Student: The target is a VanZ-like domain-containing protein from Novosphingobium, and the binder is a 90-residue minibinder.

Target: MKFVHQYERAINWIVAQCPAPDKFAHTYAGLTIWLLTAIVMKKKLSSNWPLAMVVIFEVGNEYIDRLAHGSWNWHDTIWDAVATLFWPFVLCFAMRLRPAIRG

Starting design: SIPMIKSFIAQIPMAIQVITPALDFMKQLKKSAEAELDKLGGDSPEAKELKAYIEFLDEEIDTLEDMIEFLEEMKEIAEKKLEKAEKASN

Here is the predicted structure of the unmutated complex.
Amino acid sequence: MKFVHQYERAINWIVAQCPAPDKFAHTYAGLTIWLLTAIVMKKKLSSNWPLAMVVIFEVGNEYIDRLAHGSWNWHDTIWDAVATLFWPFVLCFAMRLRPAIRG
Amino acid sequence: SIPMIKSFIAQIPMAIQVITPALDFMKQLKKSAEAELDKLGGDSPEAKELKAYIEFLDEEIDTLEDMIEFLEEMKEIAEKKLEKAEKASN
């Protein structure tokens, strides 16, 4: 199996998707909500439950933010969502796949 | 691109900084559950529930430790990629 080449290719793709540095607050919040959800709900981090909660949080946060500012910025919303969800999704799927990718 | 690789590398310590307190907290929850199990003893329904919870926490602790290891591996790969990119730009 070409594990090393596939692993390197996966990492290169992940680096290419990495959110911009100005979105670090969203990245931090996404990770925090993801981890807290797993702890509180007693759900495995590798399951879809904590991911679903982060998605719901992001949608809710963007809705409340628009109510507070009275405007809609779809470009900013999309990039905020990407920044919030990036690491929870990357880590969740990596943990699902690491047992299968043992070298 | 070099700026994107640098951004990726910079985010890894931040991710570990968030994961580490969660890991420490789960270890504390496990210690507390073990202390409660010792008080109960036997095979009561409460004791069996605590044993299941401790097992869940063990799995999640292992998962979080694996996440940190994965992040460190990604950082090493990205640092080598950055070094190559910087040499090519010189």

How do they fit together?

Tutor: All structures here are computed models, so every binding outcome is a prediction rather than a measurement. The binder uses two helices. The first runs from the target's Pro19 loop, past Trp87, to Leu35 and Ile39. The second reaches from the target's Lys42–Leu45 loop, across Leu91 and Met95, to Tyr7 and Ile11. Each mutant is compared with the template, the best design so far.

Student: What does Ala22Ile do in the binder's first helix?

Tutor: Predicted binding is about the same, so the template stays. Isoleucine rests against target Leu35 just as alanine does, and its extra bulk finds no new partner.

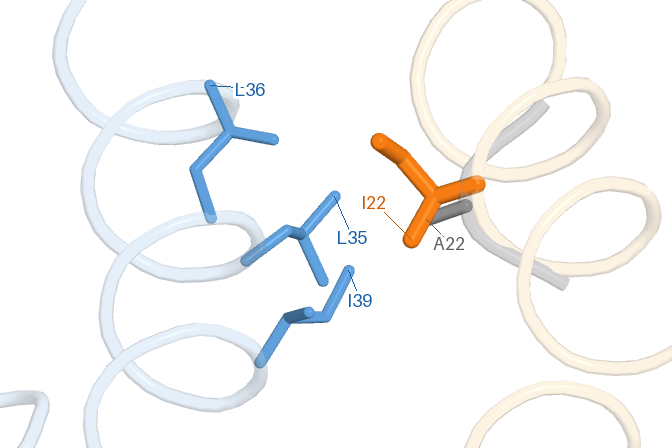
Ala22Ile near target Leu35 and Ile39, with the old side chain gray, the new one orange and target residues blue. The close-ups each come from a single predicted structure, whose polar contacts are dashed; the discussion ignores those that don't recur across predictions.

Student: And Ala15Val, on the same helix?

Tutor: It is a comparable predicted binder. Alanine only grazes target Leu31, whereas valine packs against Leu31 and Trp87, but that added hydrophobic contact brings no clear gain.

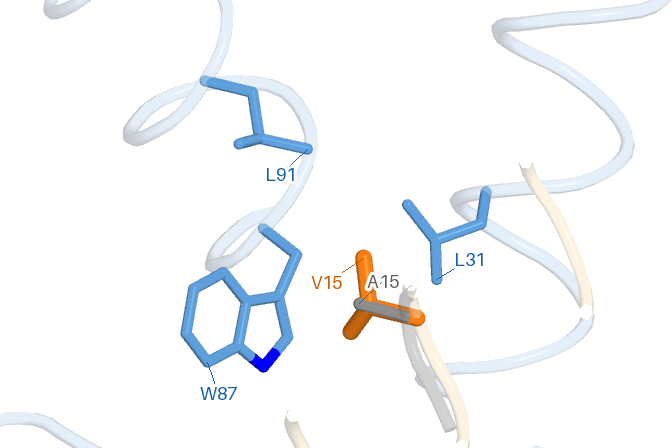
Ala15Val beside target Leu31, Trp87 and Leu91.

Student: What about Ser7Asn/Thr63Asp, one on each helix?

Tutor: This mutant is a better predicted binder and becomes the template. Like serine, Asn7 hydrogen-bonds to the backbone of target Pro19 and touches Pro21. Asp63 keeps threonine's contact with target Met95. Its negative charge may suit the nearby target lysines, but neither mutation can be credited alone.

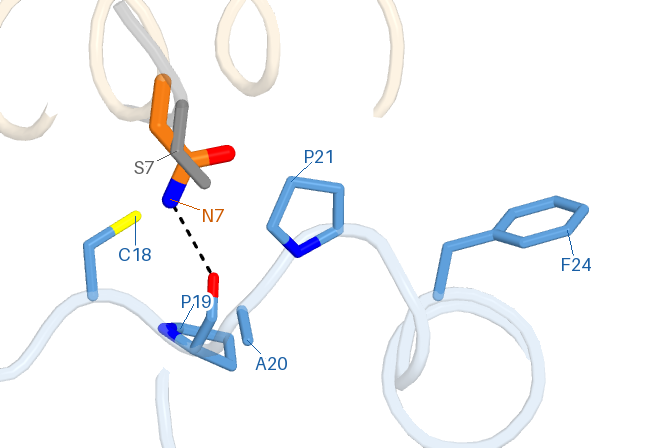
Ser7Asn at target Pro19 and Pro21.

Student: How does Phe8Tyr/Tyr53Lys fare?

Tutor: It is a poorer predicted binder. Tyr8 keeps phenylalanine's contacts with target Val15, Cys18 and Trp87 but loses Ile14. On the second helix, Tyr53 lies against target Lys42, while Lys53 has no stable partner. Charge repulsion or a hydroxyl in a greasy patch could be responsible.

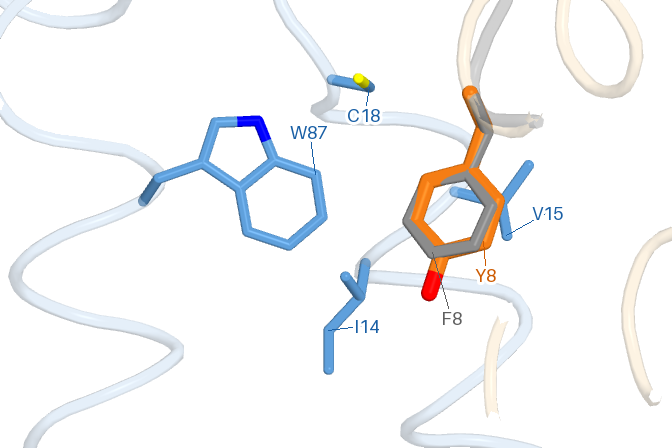
Phe8Tyr among target Ile14, Val15, Cys18 and Trp87.

Student: What happens with Gln11Asn?

Tutor: The prediction hardly moves. Binder Gln11 hydrogen-bonds to target Trp87 and the Pro19 backbone. The shorter asparagine gives up the backbone bond but keeps the one to Trp87 and touches Phe24, which apparently suffices.

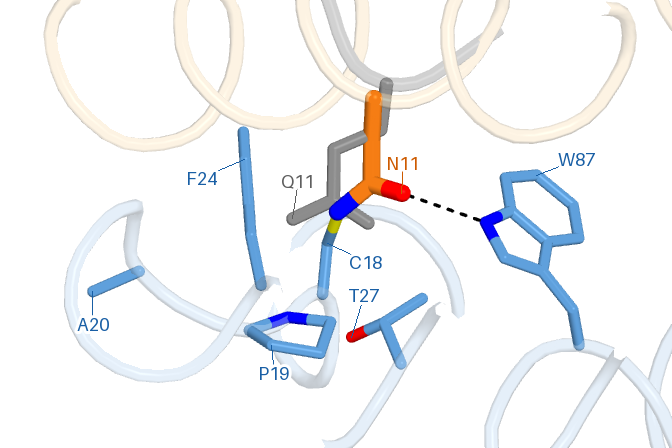
Gln11Asn near target Pro19, Phe24 and Trp87.

Student: And Gln11Ile/Met14Val?

Tutor: That is a far poorer predicted binder, with no reliable placement on the target. Isoleucine cannot make glutamine's side-chain hydrogen bonds, and valine is shorter than Met14, which reaches target Thr27, Tyr28 and Leu31. This pair alone cannot tell us which matters more.

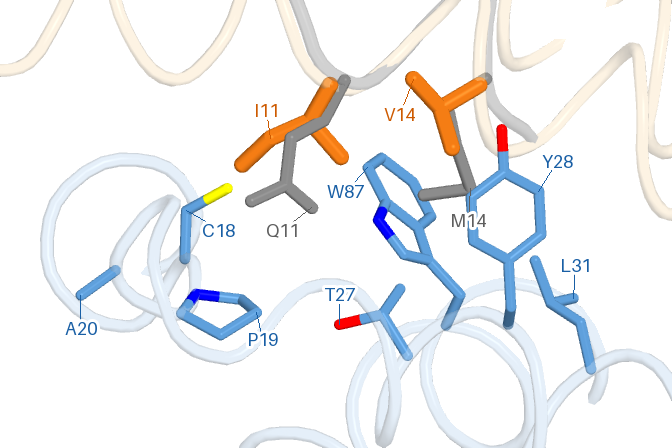
Gln11Ile/Met14Val laid onto the template's pose, near target Pro19, Tyr28 and Trp87.

Student: What about Glu69Ile on the second helix?

Tutor: Predicted binding is essentially unchanged. Both side chains only brush target Arg102, so the charge seems to contribute little in this template.

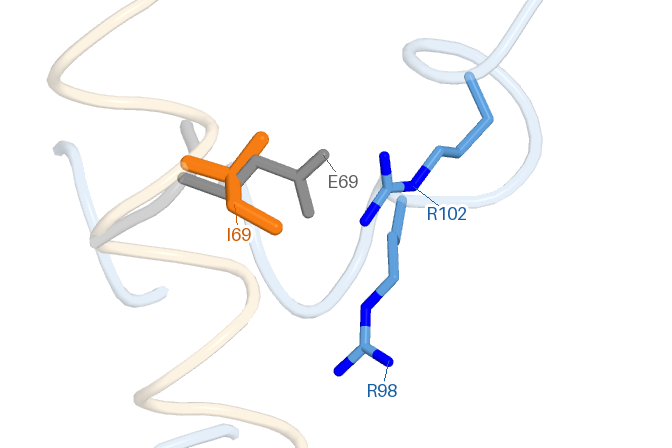
Glu69Ile near target Arg98 and Arg102.

Student: How about Ala15Asp/Val18Ala?

Tutor: The mutant is neither a better nor a poorer predicted binder. Asp15 presses on target Leu31 and Trp87, while Ala18 retains valine's contacts with Tyr28 and Leu31. A charge beside hydrophobic residues is often costly, and the contacts don't explain why it is tolerated.

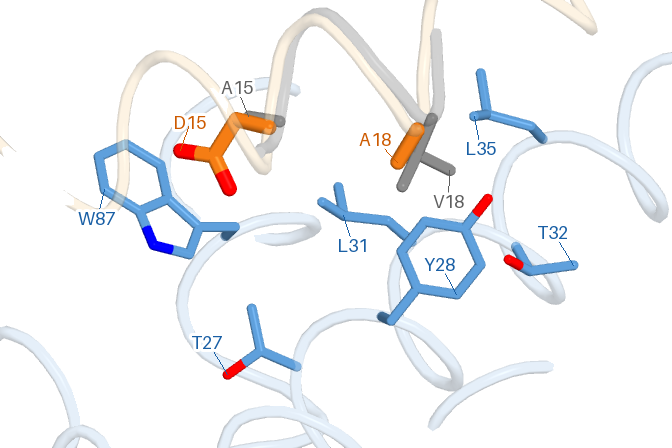
Ala15Asp/Val18Ala near target Tyr28, Leu31 and Trp87.

Student: What does Ile77Val do?

Tutor: It leaves predicted binding about level. Isoleucine packs against target Tyr7, while valine only skims Tyr7 and Ile11, suggesting that this contact carries little weight.

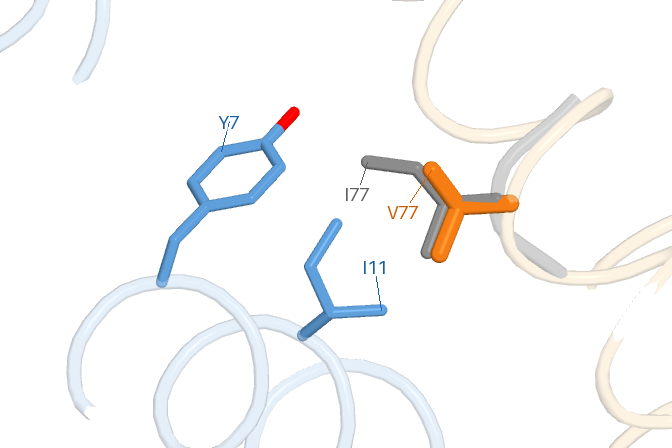
Ile77Val beside target Tyr7 and Ile11.

Student: And Phe8Gly?

Tutor: A better predicted binder results, and it becomes the template, keeping Asn7 and Asp63. The ring's packing against target Ile14, Val15, Cys18 and Trp87 disappears, and glycine scarcely meets Val15 and Cys18. However, binder Ala15 now reaches Trp87, and binder Phe70 gains target Ile11 and Arg98. Removing the ring may let both helices settle more comfortably, despite glycine's usual cost to helix stability.

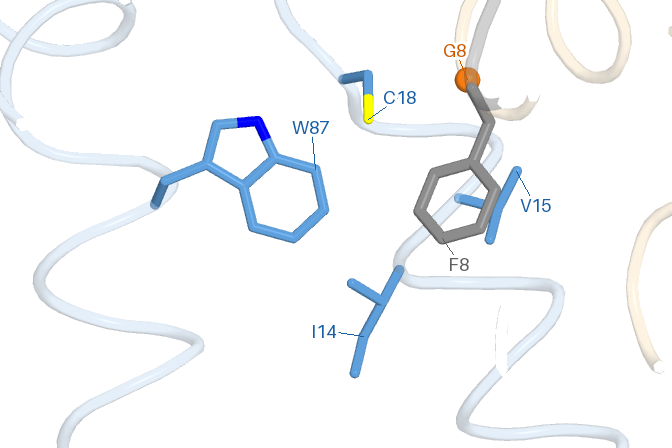
Phe8Gly near target Ile14, Val15, Cys18 and Trp87.

Student: What comes of Gln11Trp/Leu64Ser?

Tutor: This is a much poorer predicted binder, lacking any trustworthy pose. Tryptophan puts a large ring where glutamine bonds to target Pro19 and Trp87. Serine replaces a leucine nestled against target Leu35 and Leu45. Crowding, lost hydrophobic packing or both could explain it.

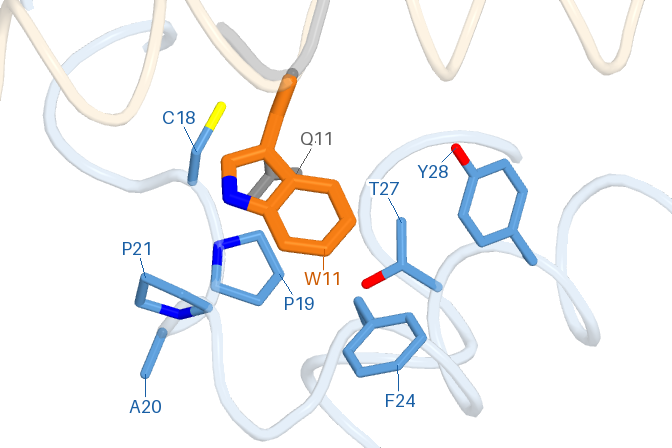
Gln11Trp laid onto the template's pose, near target Cys18, Pro19 and Phe24.

Student: How does Phe56Tyr compare?

Tutor: As a predicted binder, it roughly matches the template. The ring still lies along target Lys42, Lys43 and Lys44, and the hydroxyl adds hydrogen bonds to the Ala38 and Lys43 backbones. These may merely repay the cost of taking it out of water.

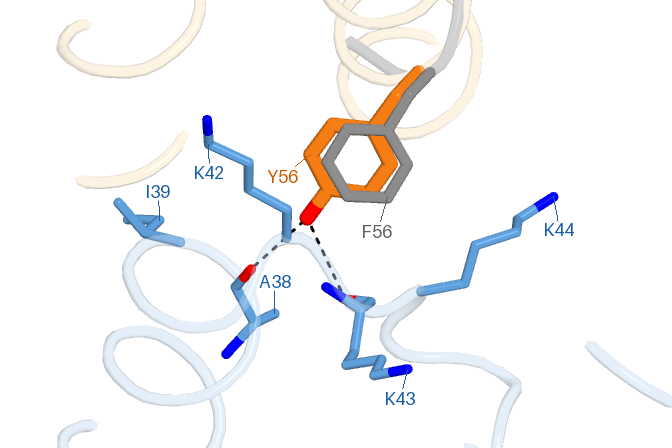
Phe56Tyr beside target Ala38 and Lys42 through Lys44.

Student: And Phe25Gln?

Tutor: There is no appreciable change in predicted binding. Glutamine leans on target Ile39 as phenylalanine does, so an aromatic ring appears unnecessary here.

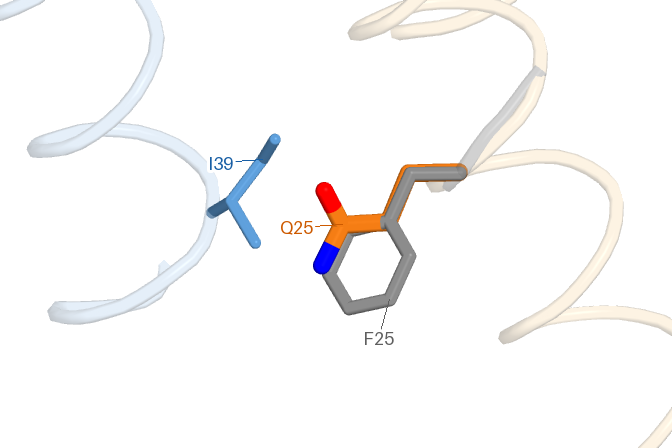
Phe25Gln beside target Ile39.

Student: What about Glu59Asp/Met67Trp?

Tutor: The pair makes a poorer predicted binder. The shorter Asp59 loses glutamate's salt bridge to target Lys44. Met67 fits against target Leu91, Ala94 and Met95; tryptophan trades Ala94 for Trp34, Leu45 and a hydrogen bond to the Leu91 backbone. Binder Leu64 also loses target Leu35, so the ring may disturb its neighbors, though either mutation could be at fault.

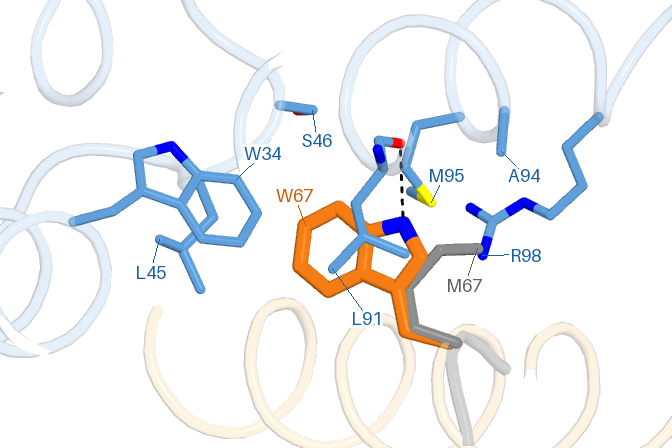
Met67Trp among target Trp34, Leu45, Leu91 and Met95.

Student: What does Gln11Ile do by itself?

Tutor: It gives a far poorer predicted binder, with no dependable pose. In this template, replacing the glutamine that bonds to target Pro19 and Trp87 is enough. Since asparagine is tolerated in the earlier one, the site seems to want a modestly sized hydrogen-bonding side chain.

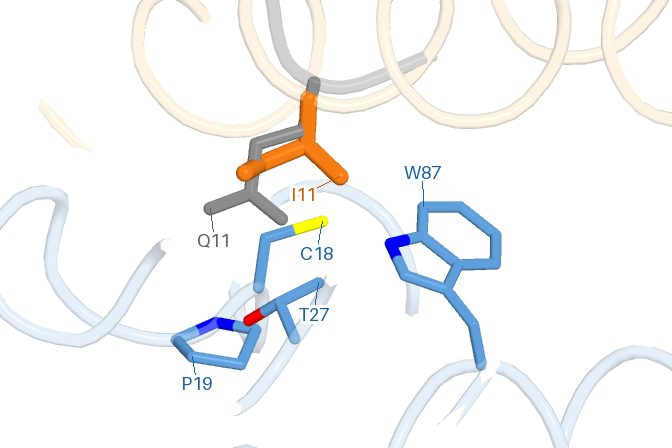
Gln11Ile laid onto the template's pose, near target Pro19 and Trp87.

Student: And Glu60Tyr/Ala78Val?

Tutor: This one is a poorer predicted binder. Glu60 touches target Lys44 and hydrogen-bonds to the Leu45 backbone. Tyrosine instead bonds to the Leu35 backbone and packs against Ala38, Ile39 and Leu45, while binder Ala22 and Phe25 lose their hold on Leu35 and Ile39. It may be displacing the first helix. Val78, like alanine, touches target Val15.

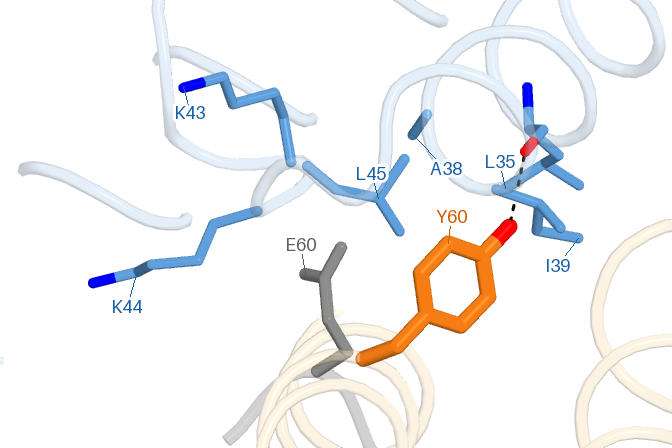
Glu60Tyr near target Leu35, Ala38, Ile39 and Leu45.

Student: What about Glu60Tyr/Ala78Leu?

Tutor: Here we get a far poorer predicted binder than the template. Tyr60 makes the same rearrangement, and Leu78 reaches target Ile11 as well as Val15. Only position 78 differs from the previous mutant, suggesting that leucine crowds that spot, at least alongside Tyr60.

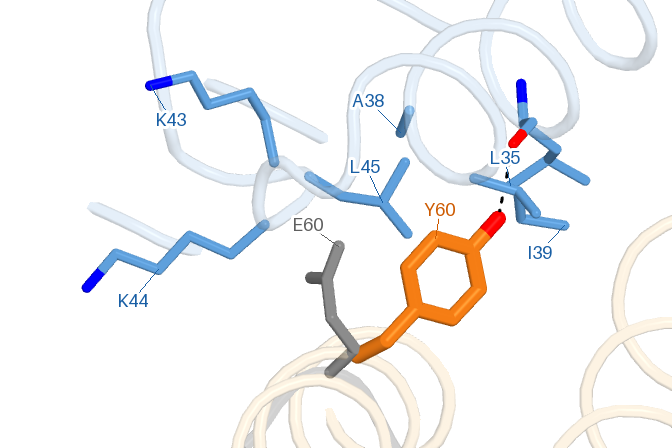
Glu60Tyr, from the Ala78Leu mutant, near target Leu35, Ile39 and Leu45.

Student: How does Met14Glu/Glu69Pro turn out?

Tutor: The mutant is a poorer predicted binder. Position 14 swaps methionine's packing on target Tyr28 for a charged side chain against Phe24. Proline removes the salt bridge that Glu69 makes to target Arg102 in this template. Given the earlier tolerance of isoleucine there, helix distortion or the change at 14 seems likelier than lost charge.

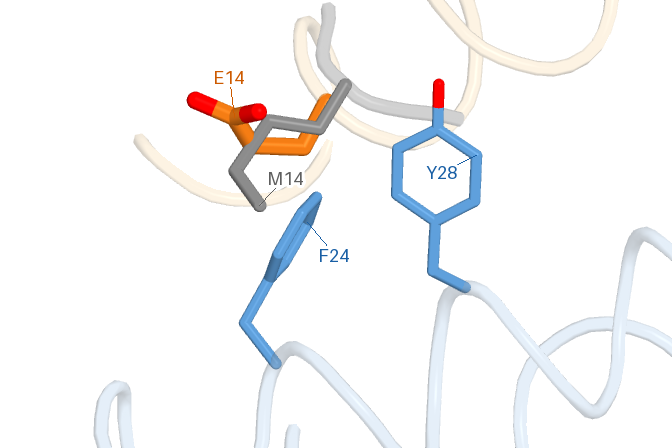
Met14Glu beside target Phe24 and Tyr28.

Student: And Glu73Tyr/Met74Gln?

Tutor: They yield a poorer predicted binder. Glu73 forms salt bridges with target Arg98 and Arg102 and bonds to Tyr7, whereas tyrosine bonds only to Glu8. Gln74 leaves methionine's hydrophobic site on target Ile11, Ile14 and Trp87 for Val15 and a hydrogen bond to Asn12. The new bonds apparently cannot replace what the pair loses.

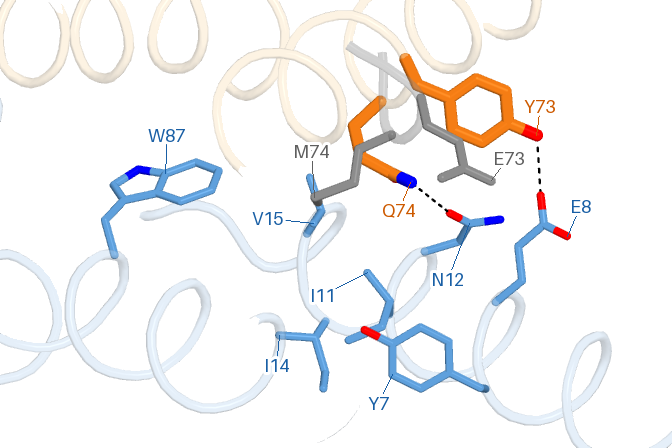
Glu73Tyr/Met74Gln near target Tyr7, Glu8, Asn12 and Trp87.

Student: Which design is best overall?

Tutor: Ser7Asn/Phe8Gly/Thr63Asp, a far better predicted binder than the start, with a confidently modeled interface in which Asp63 forms a salt bridge to target Lys44.

Final design: SIPMIKNGIAQIPMAIQVITPALDFMKQLKKSAEAELDKLGGDSPEAKELKAYIEFLDEEIDDLEDMIEFLEEMKEIAEKKLEKAEKASN

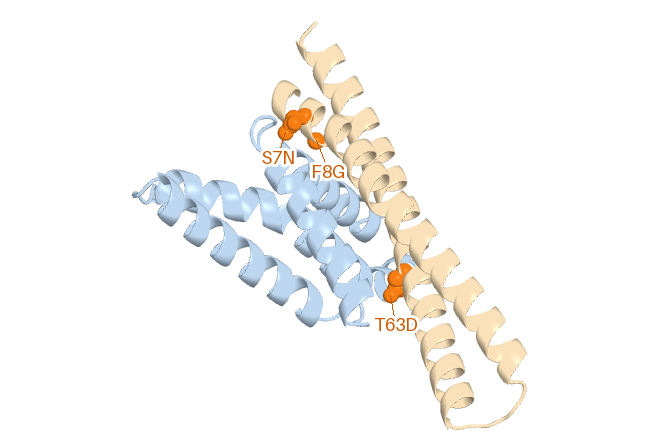
The final complex, with the target pale blue, the binder pale orange and the changed side chains as orange spheres.

Student: So what does this target want from a binder?

Tutor: On the first helix, the predictions favor glutamine or asparagine at binder position 11, hydrogen-bonding to target Trp87, and glycine over an aromatic ring at 8. Asn7 and Asp63 are favored as a pair. Binder positions 15, 22, 25, 56 and 77 accept the substitutions tried.

Paired mutants give less certain support to hydrophobic Met14, Leu64, Met67 and Met74 against the target's nonpolar surface, and to Tyr53 against its Lys42. They also point to acidic Glu59 and Glu60 at the target's lysine loop, and Glu73 facing its arginines.

The predictions argue against isoleucine at binder position 11 and, more tentatively, large side chains at 11, 60, 67 and 78 or proline at 69. Added contact alone brings no predicted gain; they favor side chains that leave both helices room to sit against the target.